The target is the HicB family antitoxin of a type II toxin-antitoxin system from an unclassified Quinella. The site combines a helix face, a neighbouring strand and loop, and a helix near the C-terminus. The binder is a 123-residue nanobody, numbered sequentially rather than by an antibody scheme. Every structure and binding effect here is computed, not measured.

Target sequence: MKYVYPAIFRKDKEMKDTWCVEFPDVAGAATYGYSLYEALEMAEDALNGIMVMWEDFKAGKSNLPMNNRIVEPTPIEQVKAEPDEFSTSAFVTLIKADTDAYRKLYLNND

Starting nanobody: QVQLVESGGGLVQAGGSLRLSCAASGALLSLAQVTWFRQAPGKEREFVAAVRIYSGLTTYLPSVKGRFTISRDNAKNTVYLQMSSLKPEDTAVYYCGGSLLFYAPKEGDYDYWGQGTQVTVSS

Folding the sequences together gives this model.
């Protein structure tokens, strides 16, 4: 299936070129990178990975407790990104996932 | 339920190499990521490297990037840490941790732990 979720990127105050990423609507998909490019790559992978786990849980293929950790995407214009105590800047962007393509590439069709 | 067992630690001279293994007794694919941590005496556990089990994507502590390589073999339910260009400051007990989270920087973010393997780098 295809998904689009907003993500908040925060640049760390102390670690050079480090970005922390959180998904307000997708618990457990938070991630980071030691460059903006890496943070984007890791965020896309995290969203695909957790949506696969969620789909498998809903289909009864997994016993992992997903506990309603995923909700409908918040419209990007309603997501506020502000630096926290540990960051110098923040912005919001959209991350997409395609779990059918992801399964084909990494999980051998299941 | 997954149980993790580390192996491959030992004594090595500076500039040398070691390969650590983290063998899972259950399906490795039940985890989002496996991470190597290290702990020197009197210090907190330090993140070293993580691998995403599905994609094989990796993240490294900057001070080990280029020297250490983490990988996984899902068919063998094993995660590896290939360490090269070892330095005395790499001396620690190395632990593998398994998590259902894609961002698990802290010890408390891990559901499964191995018992650790000692790595000692002599000067």
């Amino acid at each position: 299936m295809k998904y689009v979720y907003p993500a908040i990127f925060r640049k760390d105050k102390e670690m050079k070129d480090t970005w922390c990423v959180e998904f307000p609507d997708v618990a457990g998909a938070a991630t980071y990178g030691y460059s903006l490019y890496e943070a984007l790559e890791m965020a896309e992978d995290a969203l695909n990975g957790i949506m696969v786990m969620w789909e498998d849980f809903k289909a009864g293929k997994s016993n992992l407790p997903m506990n309603n950790r995923i909700v409908e995407p918040t419209p990007i214009e309603q997501v506020k990104a502000e630096p926290d105590e540990f960051s110098t800047s923040a912005f919001v962007t959209l991350i997409k996932a395609d779990t059918d393509a992801y399964r084909k590439l990494y999980l051998n069709n299941d | 339920q997954v149980q993790l067992v580390e192996s491959g630690g030992g004594l090595v001279q500076a500039g040398g190499s070691l390969r650590l293994s983290c063998a899972a007794s259950g399906a490795l694919l039940s985890l989002a990521q496996v991470t190597w941590f290290r702990q020197a005496p009197g210090k907190e556990r330090e993140f070293v490297a993580a691998v995403r089990i599905y994609s094989g994507l990796t993240t490294y502590l900057p001070s080990v990037k280029g020297r250490f390589t983490i990988s996984r073999d899902n068919a063998k339910n094993t995660v590896y840490l290939q360490m090269s260009s070892l330095k005395p400051e790499d001396t620690a007990v190395y632990y593998c941790g398994g998590s259902l989270l894609f961002y698990a920087p802290k010890e408390g973010d891990y559901d499964y732990w191995g018992q650790g393997t000692q790595v000692t780098v002599s000067s």

At the start, the nanobody's CDR2 lies against the target helix spanning Glu41 to Met53, while its CDR3 makes backbone hydrogen bonds to target Gly28 and Ala30. Each round substitutes nanobody residues in the running best, initially this starting design.

## Round 1

The substitution set Arg52 to His and Leu100 to Val is predicted to underperform the running best by a wide margin. In CDR2, Arg52 forms a salt bridge with target Asp45 and hydrogen bonds to target Thr31 and the Met42 backbone. Histidine, shorter and mostly neutral, probably cannot do the same, though the variant has no reliable placement to inspect. Leu100, in CDR3, has no steady contact to lose.

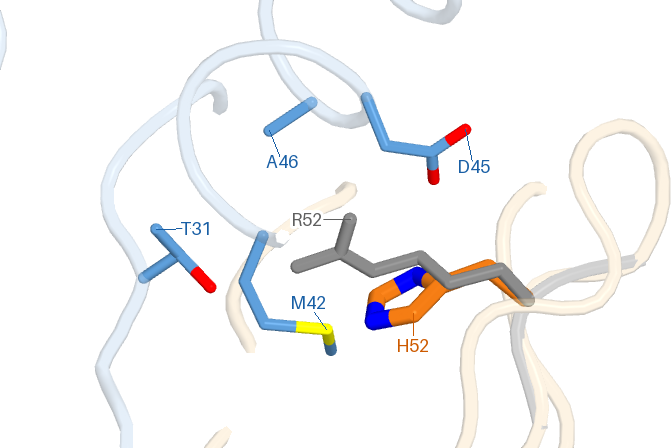
Arg52 to His overlaid on the earlier pose, with the old side chain gray, the new one orange, and target Thr31, Met42 and Asp45 blue. Here and below, any dashes link polar atoms that lie close in one sampled model; only those that persist from model to model count as bonds in the text.

## Round 2

The likely effect of Arg52 to Glu, Leu101 to Thr and Phe102 to Trp is that modelled binding gets much weaker. No trustworthy complex emerges. Glutamate would put a negative charge beside target Asp45, and tryptophan may crowd the patch of target Ala46, Gly49 and Ile50 that CDR3's Phe102 covers. Leu101 only grazes target Gly28.

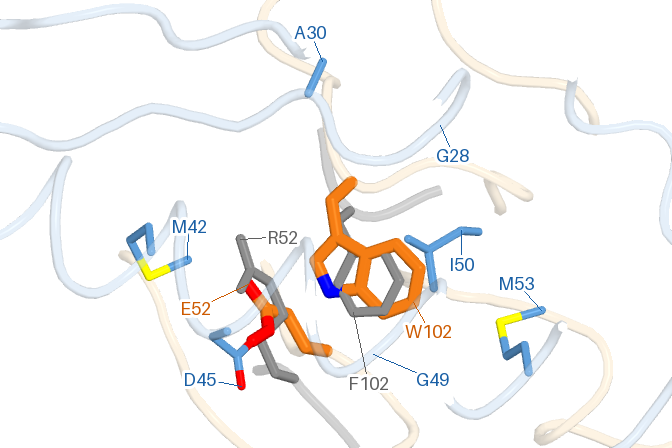
Phe102 to Trp and Arg52 to Glu, with target Met42, Asp45, Gly49 and Ile50.

## Round 3

Computed against the running best, Leu31 to Gln, Arg52 to His and Leu57 to Pro are strongly negative for binding. The variant's position is uncertain. Besides losing the arginine, it gives up a CDR2 leucine that rests on target Glu41, Met42 and Asp45, and proline could distort that loop. Leu31, in CDR1, merely brushes target Met53.

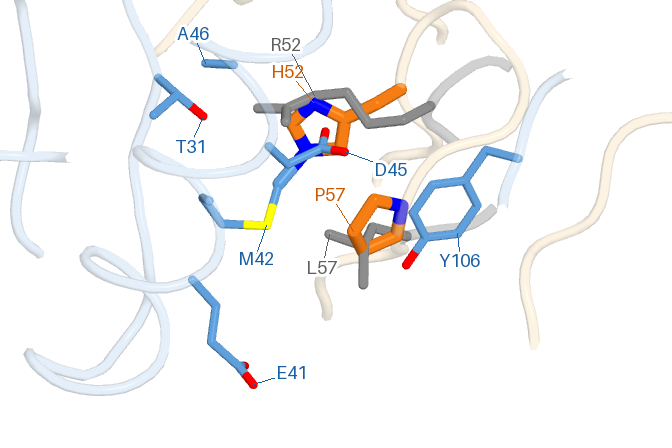
Arg52 to His and Leu57 to Pro, with target Thr31, Glu41, Met42 and Asp45.

## Round 4

For Thr58 to Ile, Leu100 to Ile and Leu101 to Val, the predicted change in binding is essentially none. Binder position 58 stays peripheral, Ile100 reaches target Pro65, and Val101 settles against target Gly28 and Ile50. Binder Phe47 and Pro105 also gain contacts, but Tyr103 loses its packing along target Ala30 to Tyr32. Gains and losses may cancel, and the starting design stays.

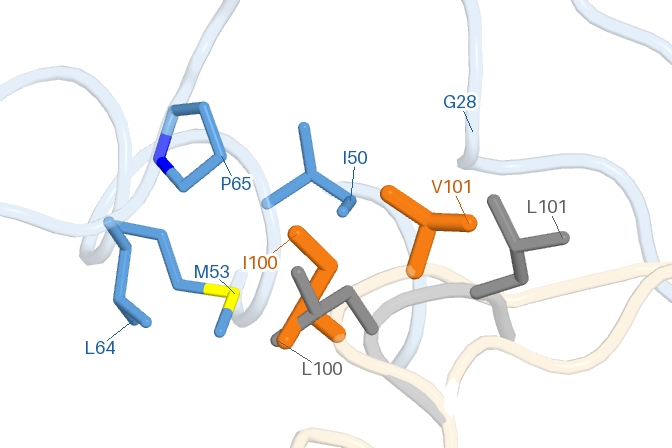
Leu100 to Ile and Leu101 to Val, with target Gly28, Ile50 and Pro65.

## Round 5

With Leu29 to Arg and Leu100 to Arg, predicted binding comes out about equal to the running best, so neither is kept. Both leucines contribute little contact. Arg29, in CDR1, adds a salt bridge to target Asp110, and Arg100 hydrogen bonds to the backbone of target Pro65. Such polar contacts at the rim may only repay the cost of shedding water.

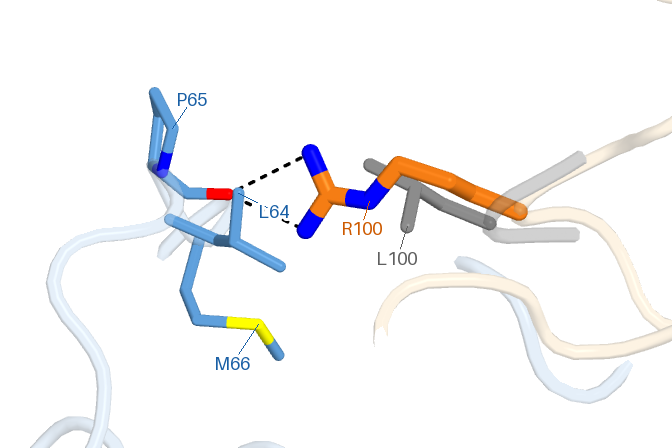
Leu100 to Arg, with target Leu64, Pro65 and Met66.

## Round 6

The set Arg52 to Asn, Phe102 to Leu and Tyr103 to Phe is predicted to fall far short of the running best. It yields no dependable binding mode. Asparagine cannot form the salt bridge with target Asp45, and both CDR3 residues that bond to the backbone of target Gly28 and Ala30 change too, so the blame cannot be apportioned.

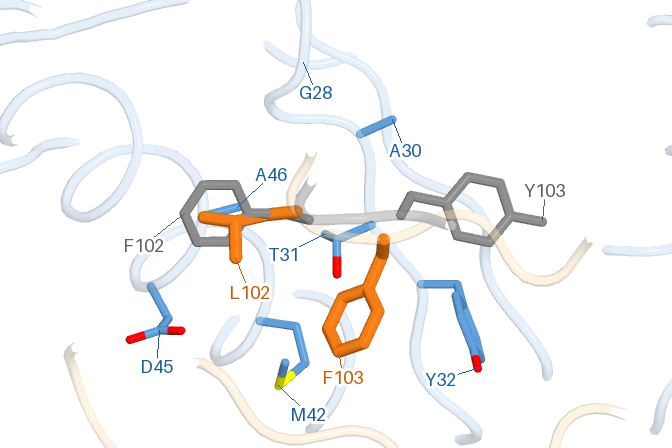
Phe102 to Leu and Tyr103 to Phe, with target Gly28, Ala30, Tyr32 and Ala46.

## Round 7

The expected effect of Leu29 to Met, Tyr54 to His and Ser55 to Gln is much weaker binding. In CDR2, Tyr54 spans target Gly49, Val52, Met53, Tyr102 and Leu107, while Ser55 hydrogen bonds to target Asp45 beside Tyr106. Binder Leu29 is marginal. The new contacts cannot be trusted, but histidine may be too polar for that hydrophobic patch, and glutamine too long for serine's place.

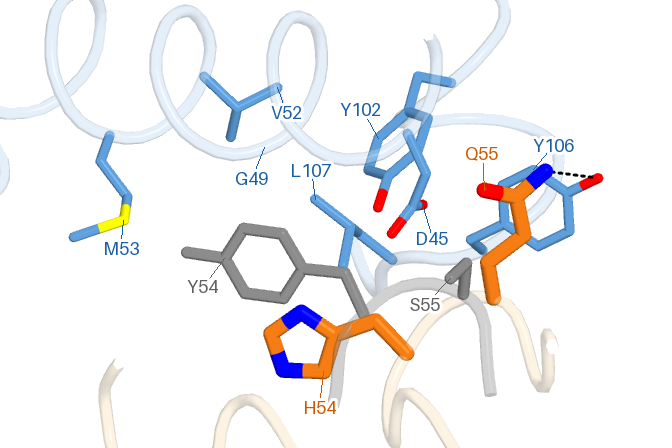
Tyr54 to His and Ser55 to Gln, with target Asp45, Met53, Tyr102 and Tyr106.

## Round 8

Arg52 to Asn with Tyr54 to Leu computes as heavily negative for binding against the running best. No convincing docked structure results. Leucine keeps position 54 hydrophobic, whereas asparagine lacks arginine's charge and reach toward target Asp45 and Thr31. Replacing Arg52 is a recurring suspect, though it is not isolated.

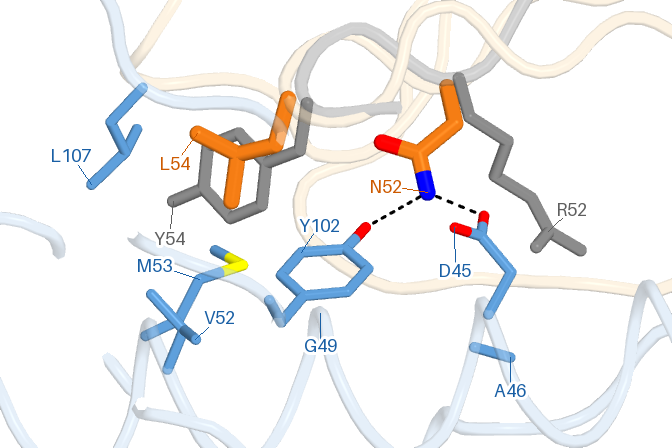
Tyr54 to Leu and Arg52 to Asn, with target Asp45, Val52, Met53 and Leu107.

## Round 9

For Tyr54 to Val, Thr59 to Trp and Tyr103 to Leu, the predicted change in binding is an increase, and this becomes the running best. Val54 leaves target Gly49, Val52 and Met53 and sits against target Tyr102, Tyr106 and Leu107. Trp59, in CDR2, keeps threonine's contacts with target Tyr32 and Tyr34, adding a hydrogen bond to the former and contact with target Met42.

Leu103 engages much less than tyrosine, and binder Phe102 takes over the backbone bond to target Ala30. Binder Phe47 and Pro105 now meet target Tyr34 and Tyr32, respectively. Better coverage of those rings may explain the gain.

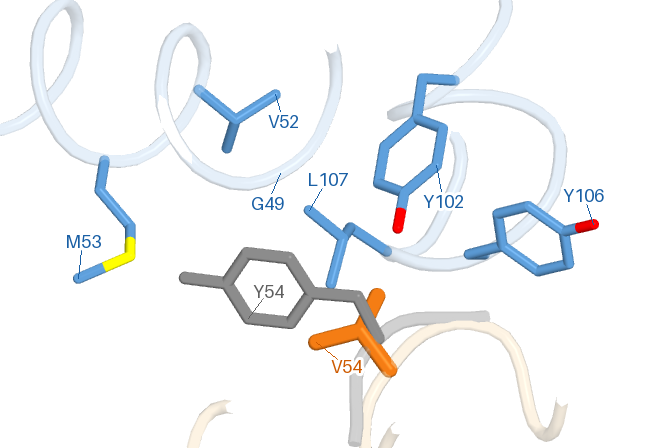
Tyr54 to Val, with target Met53, Tyr102, Tyr106 and Leu107.

## Round 10

With Arg52 to Lys and Ser55 to Arg, modelled binding comes out far weaker than for the running best. Both original residues bond to target Asp45, and the variant cannot be placed reliably. Positive charge alone seems insufficient: lysine lacks arginine's forked array of hydrogen bond donors, and arginine may not fit where serine sits.

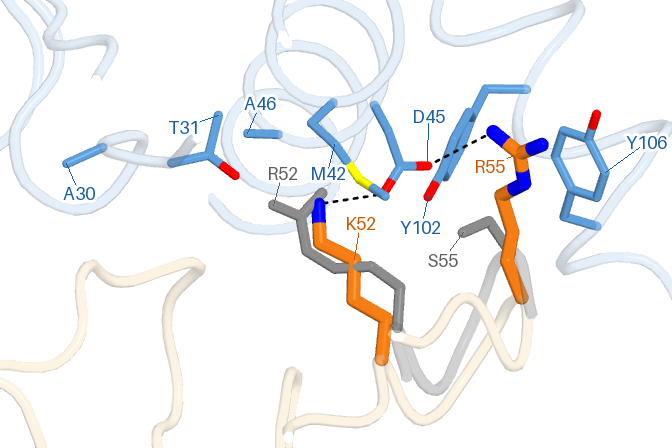
Arg52 to Lys and Ser55 to Arg, with target Thr31, Asp45 and Tyr106.

## Round 11

The pair Trp59 to Thr and Phe102 to Tyr is predicted to outperform the running best, and both carry forward. Thr59 still touches target Tyr32 and Met42, but leaves Tyr34 and hydrogen bonds to Glu38 instead of Tyr32. Binder Tyr102 keeps the backbone bond to target Gly28 and lies over Ala29, Ala46 and Gly49, losing phenylalanine's other contacts. Arg52 regains packing with target Met42. These contacts do not readily explain the improvement.

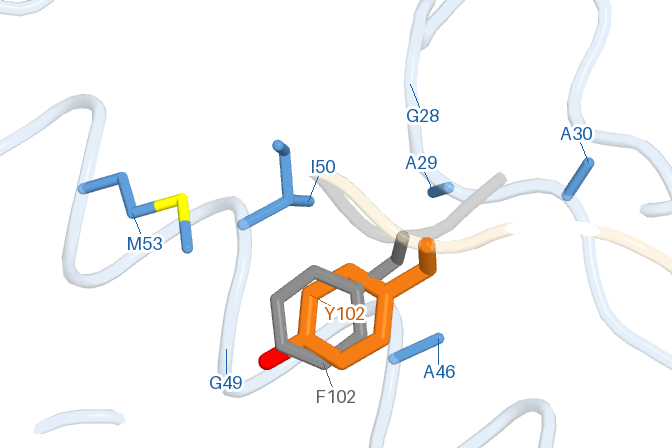
Binder Phe102 to Tyr, with target Gly28, Ala29, Ala46 and Gly49.

## Round 12

The likely effect of Arg52 to Ser, Ala104 to Gly and Lys106 to Arg is weaker predicted binding. Ser52 hydrogen bonds to target Asp45, but the salt bridge and the links to target Thr31 and Met42 disappear, and binder Leu57 loses target Glu41. In CDR3, Gly104 remains marginal, while Arg106 keeps lysine's salt bridge to target Asp12 and adds contact with target Phe86. The lost Arg52 network is the most plausible cost.

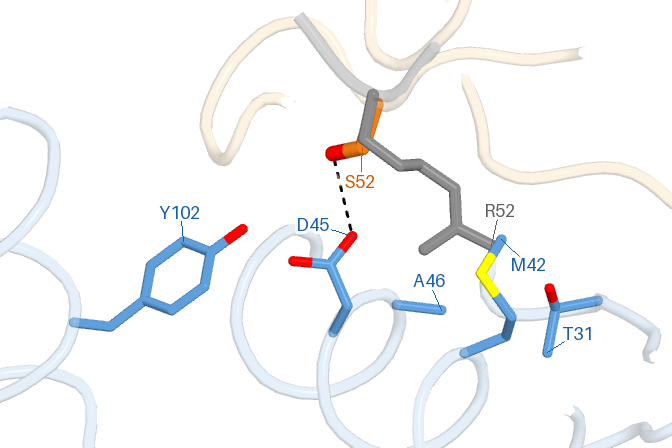
Arg52 to Ser, with target Thr31, Met42 and Asp45.

## Round 13

Computed against the running best, Leu57 to Tyr and binder Tyr102 to Phe are sharply negative for binding. Tyr57 retains target Met42 and Asp45 but loses Glu41, while Phe102 adds target Ile50 and Leu100 picks up target Pro65. Such modest shifts do not account for so large a drop. The ring at 57 may fit the helix poorly, or the missing hydroxyl at 102 may matter.

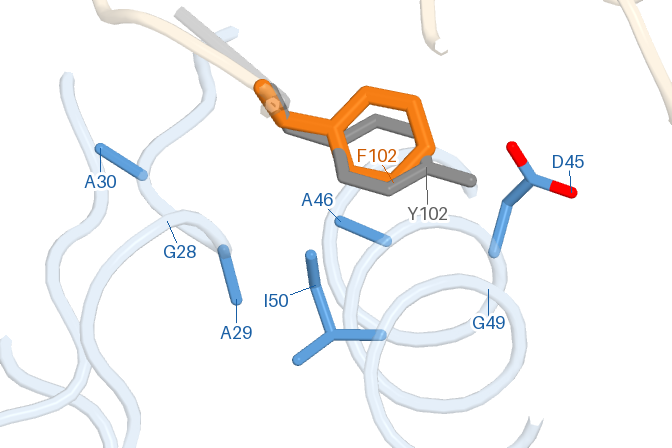
Binder Tyr102 to Phe, with target Ala29, Ala46, Gly49 and Ile50.

## Round 14

For Arg52 to Asn, Ser55 to Arg and binder Tyr102 to His, the predicted change in binding is a large decrease. There is no credible complex to read. Both side chains that bond to target Asp45 are replaced, and a smaller, more polar ring presumably covers target Ala29, Ala46 and Gly49 less well.

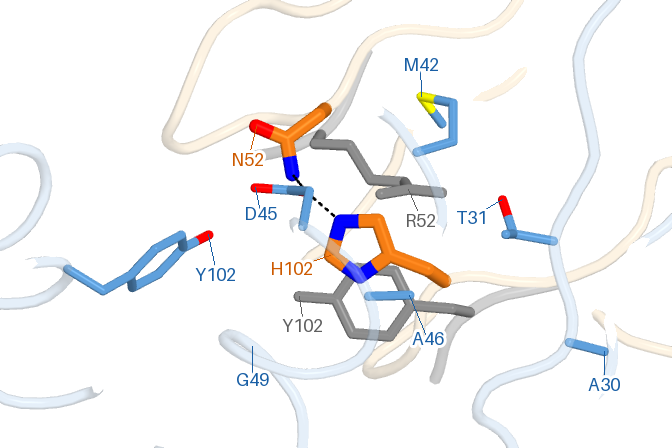
Binder Tyr102 to His and Arg52 to Asn, with target Thr31, Asp45, Ala46 and Gly49.

## Round 15

With Val54 to Tyr, binder Tyr102 to Phe and Ala104 to Asp, predicted binding comes out level with the running best, which stays. Tyr54 trades target Tyr106 for Gly49 and Met53, and Phe102 adds target Ile50 and Met53. Asp104, like alanine, only skims the target strand. Binder Thr59 and Leu101 also gain contacts, so a fuller interface does not guarantee a better prediction.

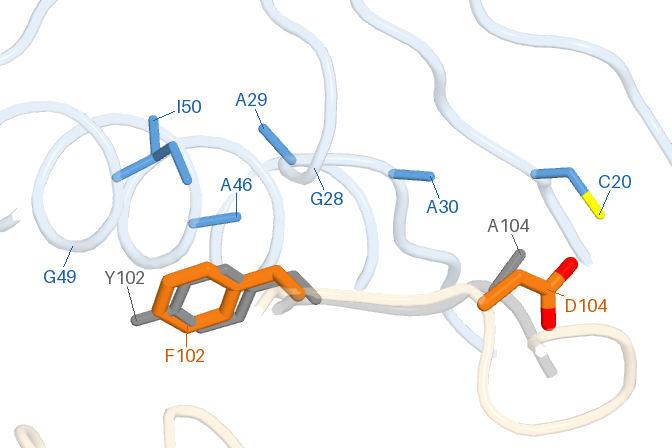
Binder Tyr102 to Phe and Ala104 to Asp, with target Cys20, Ala30, Ala46 and Ile50.

## Round 16

The set Ser55 to Val, binder Tyr102 to Met and Pro105 to Trp is predicted to trail the running best badly. Its binding geometry is unresolved. Valine has no hydroxyl for target Asp45, methionine replaces a flat ring with a flexible chain, and tryptophan displaces a proline that touches target Tyr32 and may shape CDR3. Any of these could hurt.

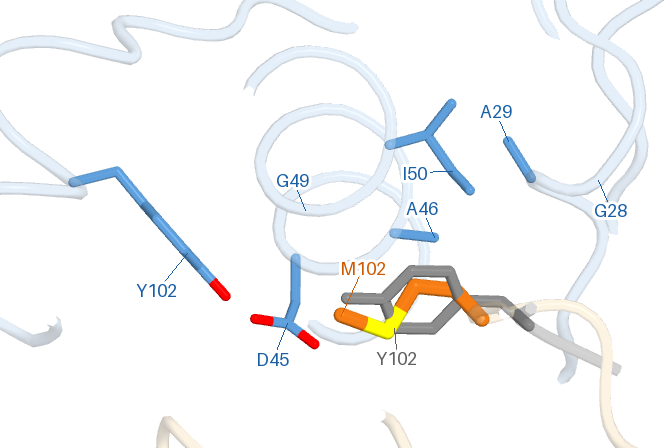
Binder Tyr102 to Met, with target Gly28, Ala29, Ala46 and Gly49.

## Round 17

The expected effect of Val54 to Tyr, Leu103 to Val and Ala104 to Leu is stronger binding, and all are kept. Leu104 nestles against target Cys20, Ala30, Thr31 and Tyr32, a surface alanine hardly reaches. Tyr54 gives up target Tyr106 and recovers Gly49, Val52 and Met53, while Val103 loses leucine's backbone bond to target Ala30.

Binder Thr59 gains a hydrogen bond to target Tyr32, and Leu101 meets target Arg69. Round 15 shares those gains and Tyr54, which points toward Leu104's hydrophobic fit, although binder positions 102 and 103 also differ.

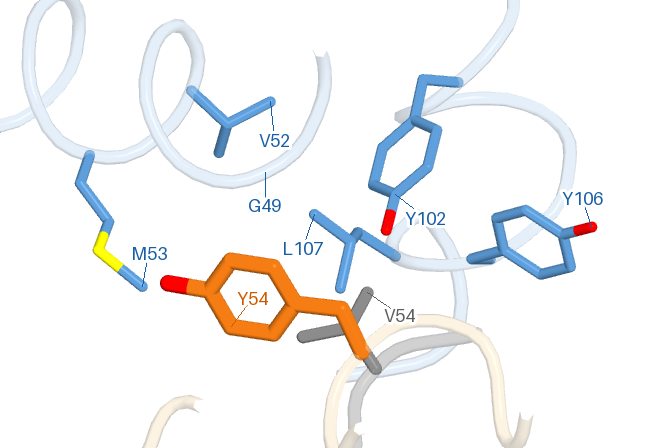
Val54 to Tyr, with target Gly49, Val52, Met53, Tyr102 and Leu107.

## Round 18

Ser55 to Glu, Thr58 to Val and binder Tyr102 to Phe compute as strongly negative for binding against the running best. The variant finds no dependable orientation. Glutamate would likely repel target Asp45, serine's hydrogen bond partner. Thr58 only brushes target Glu38, and phenylalanine at binder position 102 docks in earlier designs, making Glu55 the leading suspect.

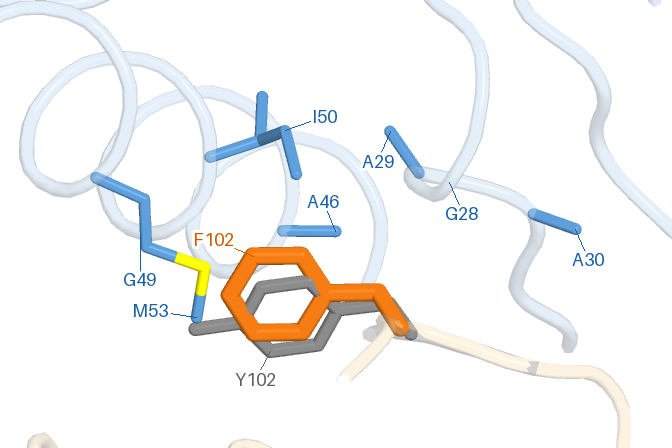
Binder Tyr102 to Phe overlaid on the earlier pose, with target Ala29, Ala46, Ile50 and Met53.

## The overall best

The round 17 design is the overall best, with a confidently modelled interface and predicted binding far better than the start's. Because positions 54 and 59 revert, its net substitutions all lie in CDR3: Phe102 to Tyr, Tyr103 to Val and Ala104 to Leu.

Final nanobody: QVQLVESGGGLVQAGGSLRLSCAASGALLSLAQVTWFRQAPGKEREFVAAVRIYSGLTTYLPSVKGRFTISRDNAKNTVYLQMSSLKPEDTAVYYCGGSLLYVLPKEGDYDYWGQGTQVTVSS

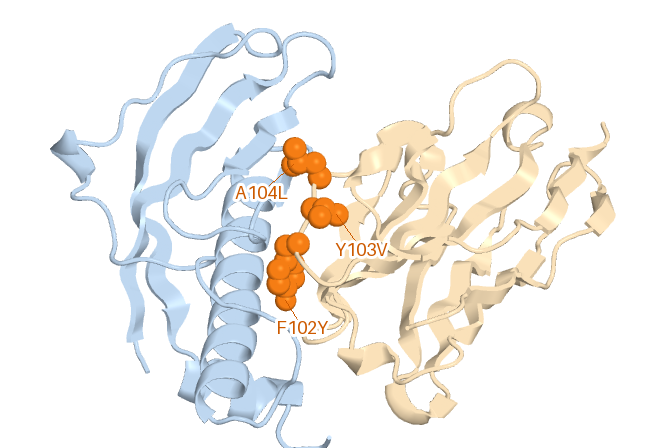
The whole final complex, with the target pale blue, the binder pale orange, and side chains that differ from the start as orange spheres.

## What this target wants

The predictions favor a CDR2 built around target Asp45, with Arg52 supplying a salt bridge and nearby hydrogen bonds, Ser55 a small hydroxyl, and Leu57 aliphatic packing along the helix. Binder position 54 suits a largely hydrophobic side chain, with tyrosine and valine both appearing in improved designs, and threonine suffices at 59.

In CDR3, they favor an aromatic ring at 102, tyrosine in the best design, over target Ala46 and Gly49, with its backbone bonded to the target loop. Leucine at 104 covers the patch by target Cys20 and Tyr32, while binder position 103 can be small and aliphatic.

Substitutions always come in groups here, so individual preferences remain inferences. Extra arginines at the rim bring no predicted benefit. The predictions argue against replacing binder Arg52, even with lysine, enlarging or charging Ser55, putting proline or tyrosine at 57, or moving beyond tyrosine and phenylalanine at 102.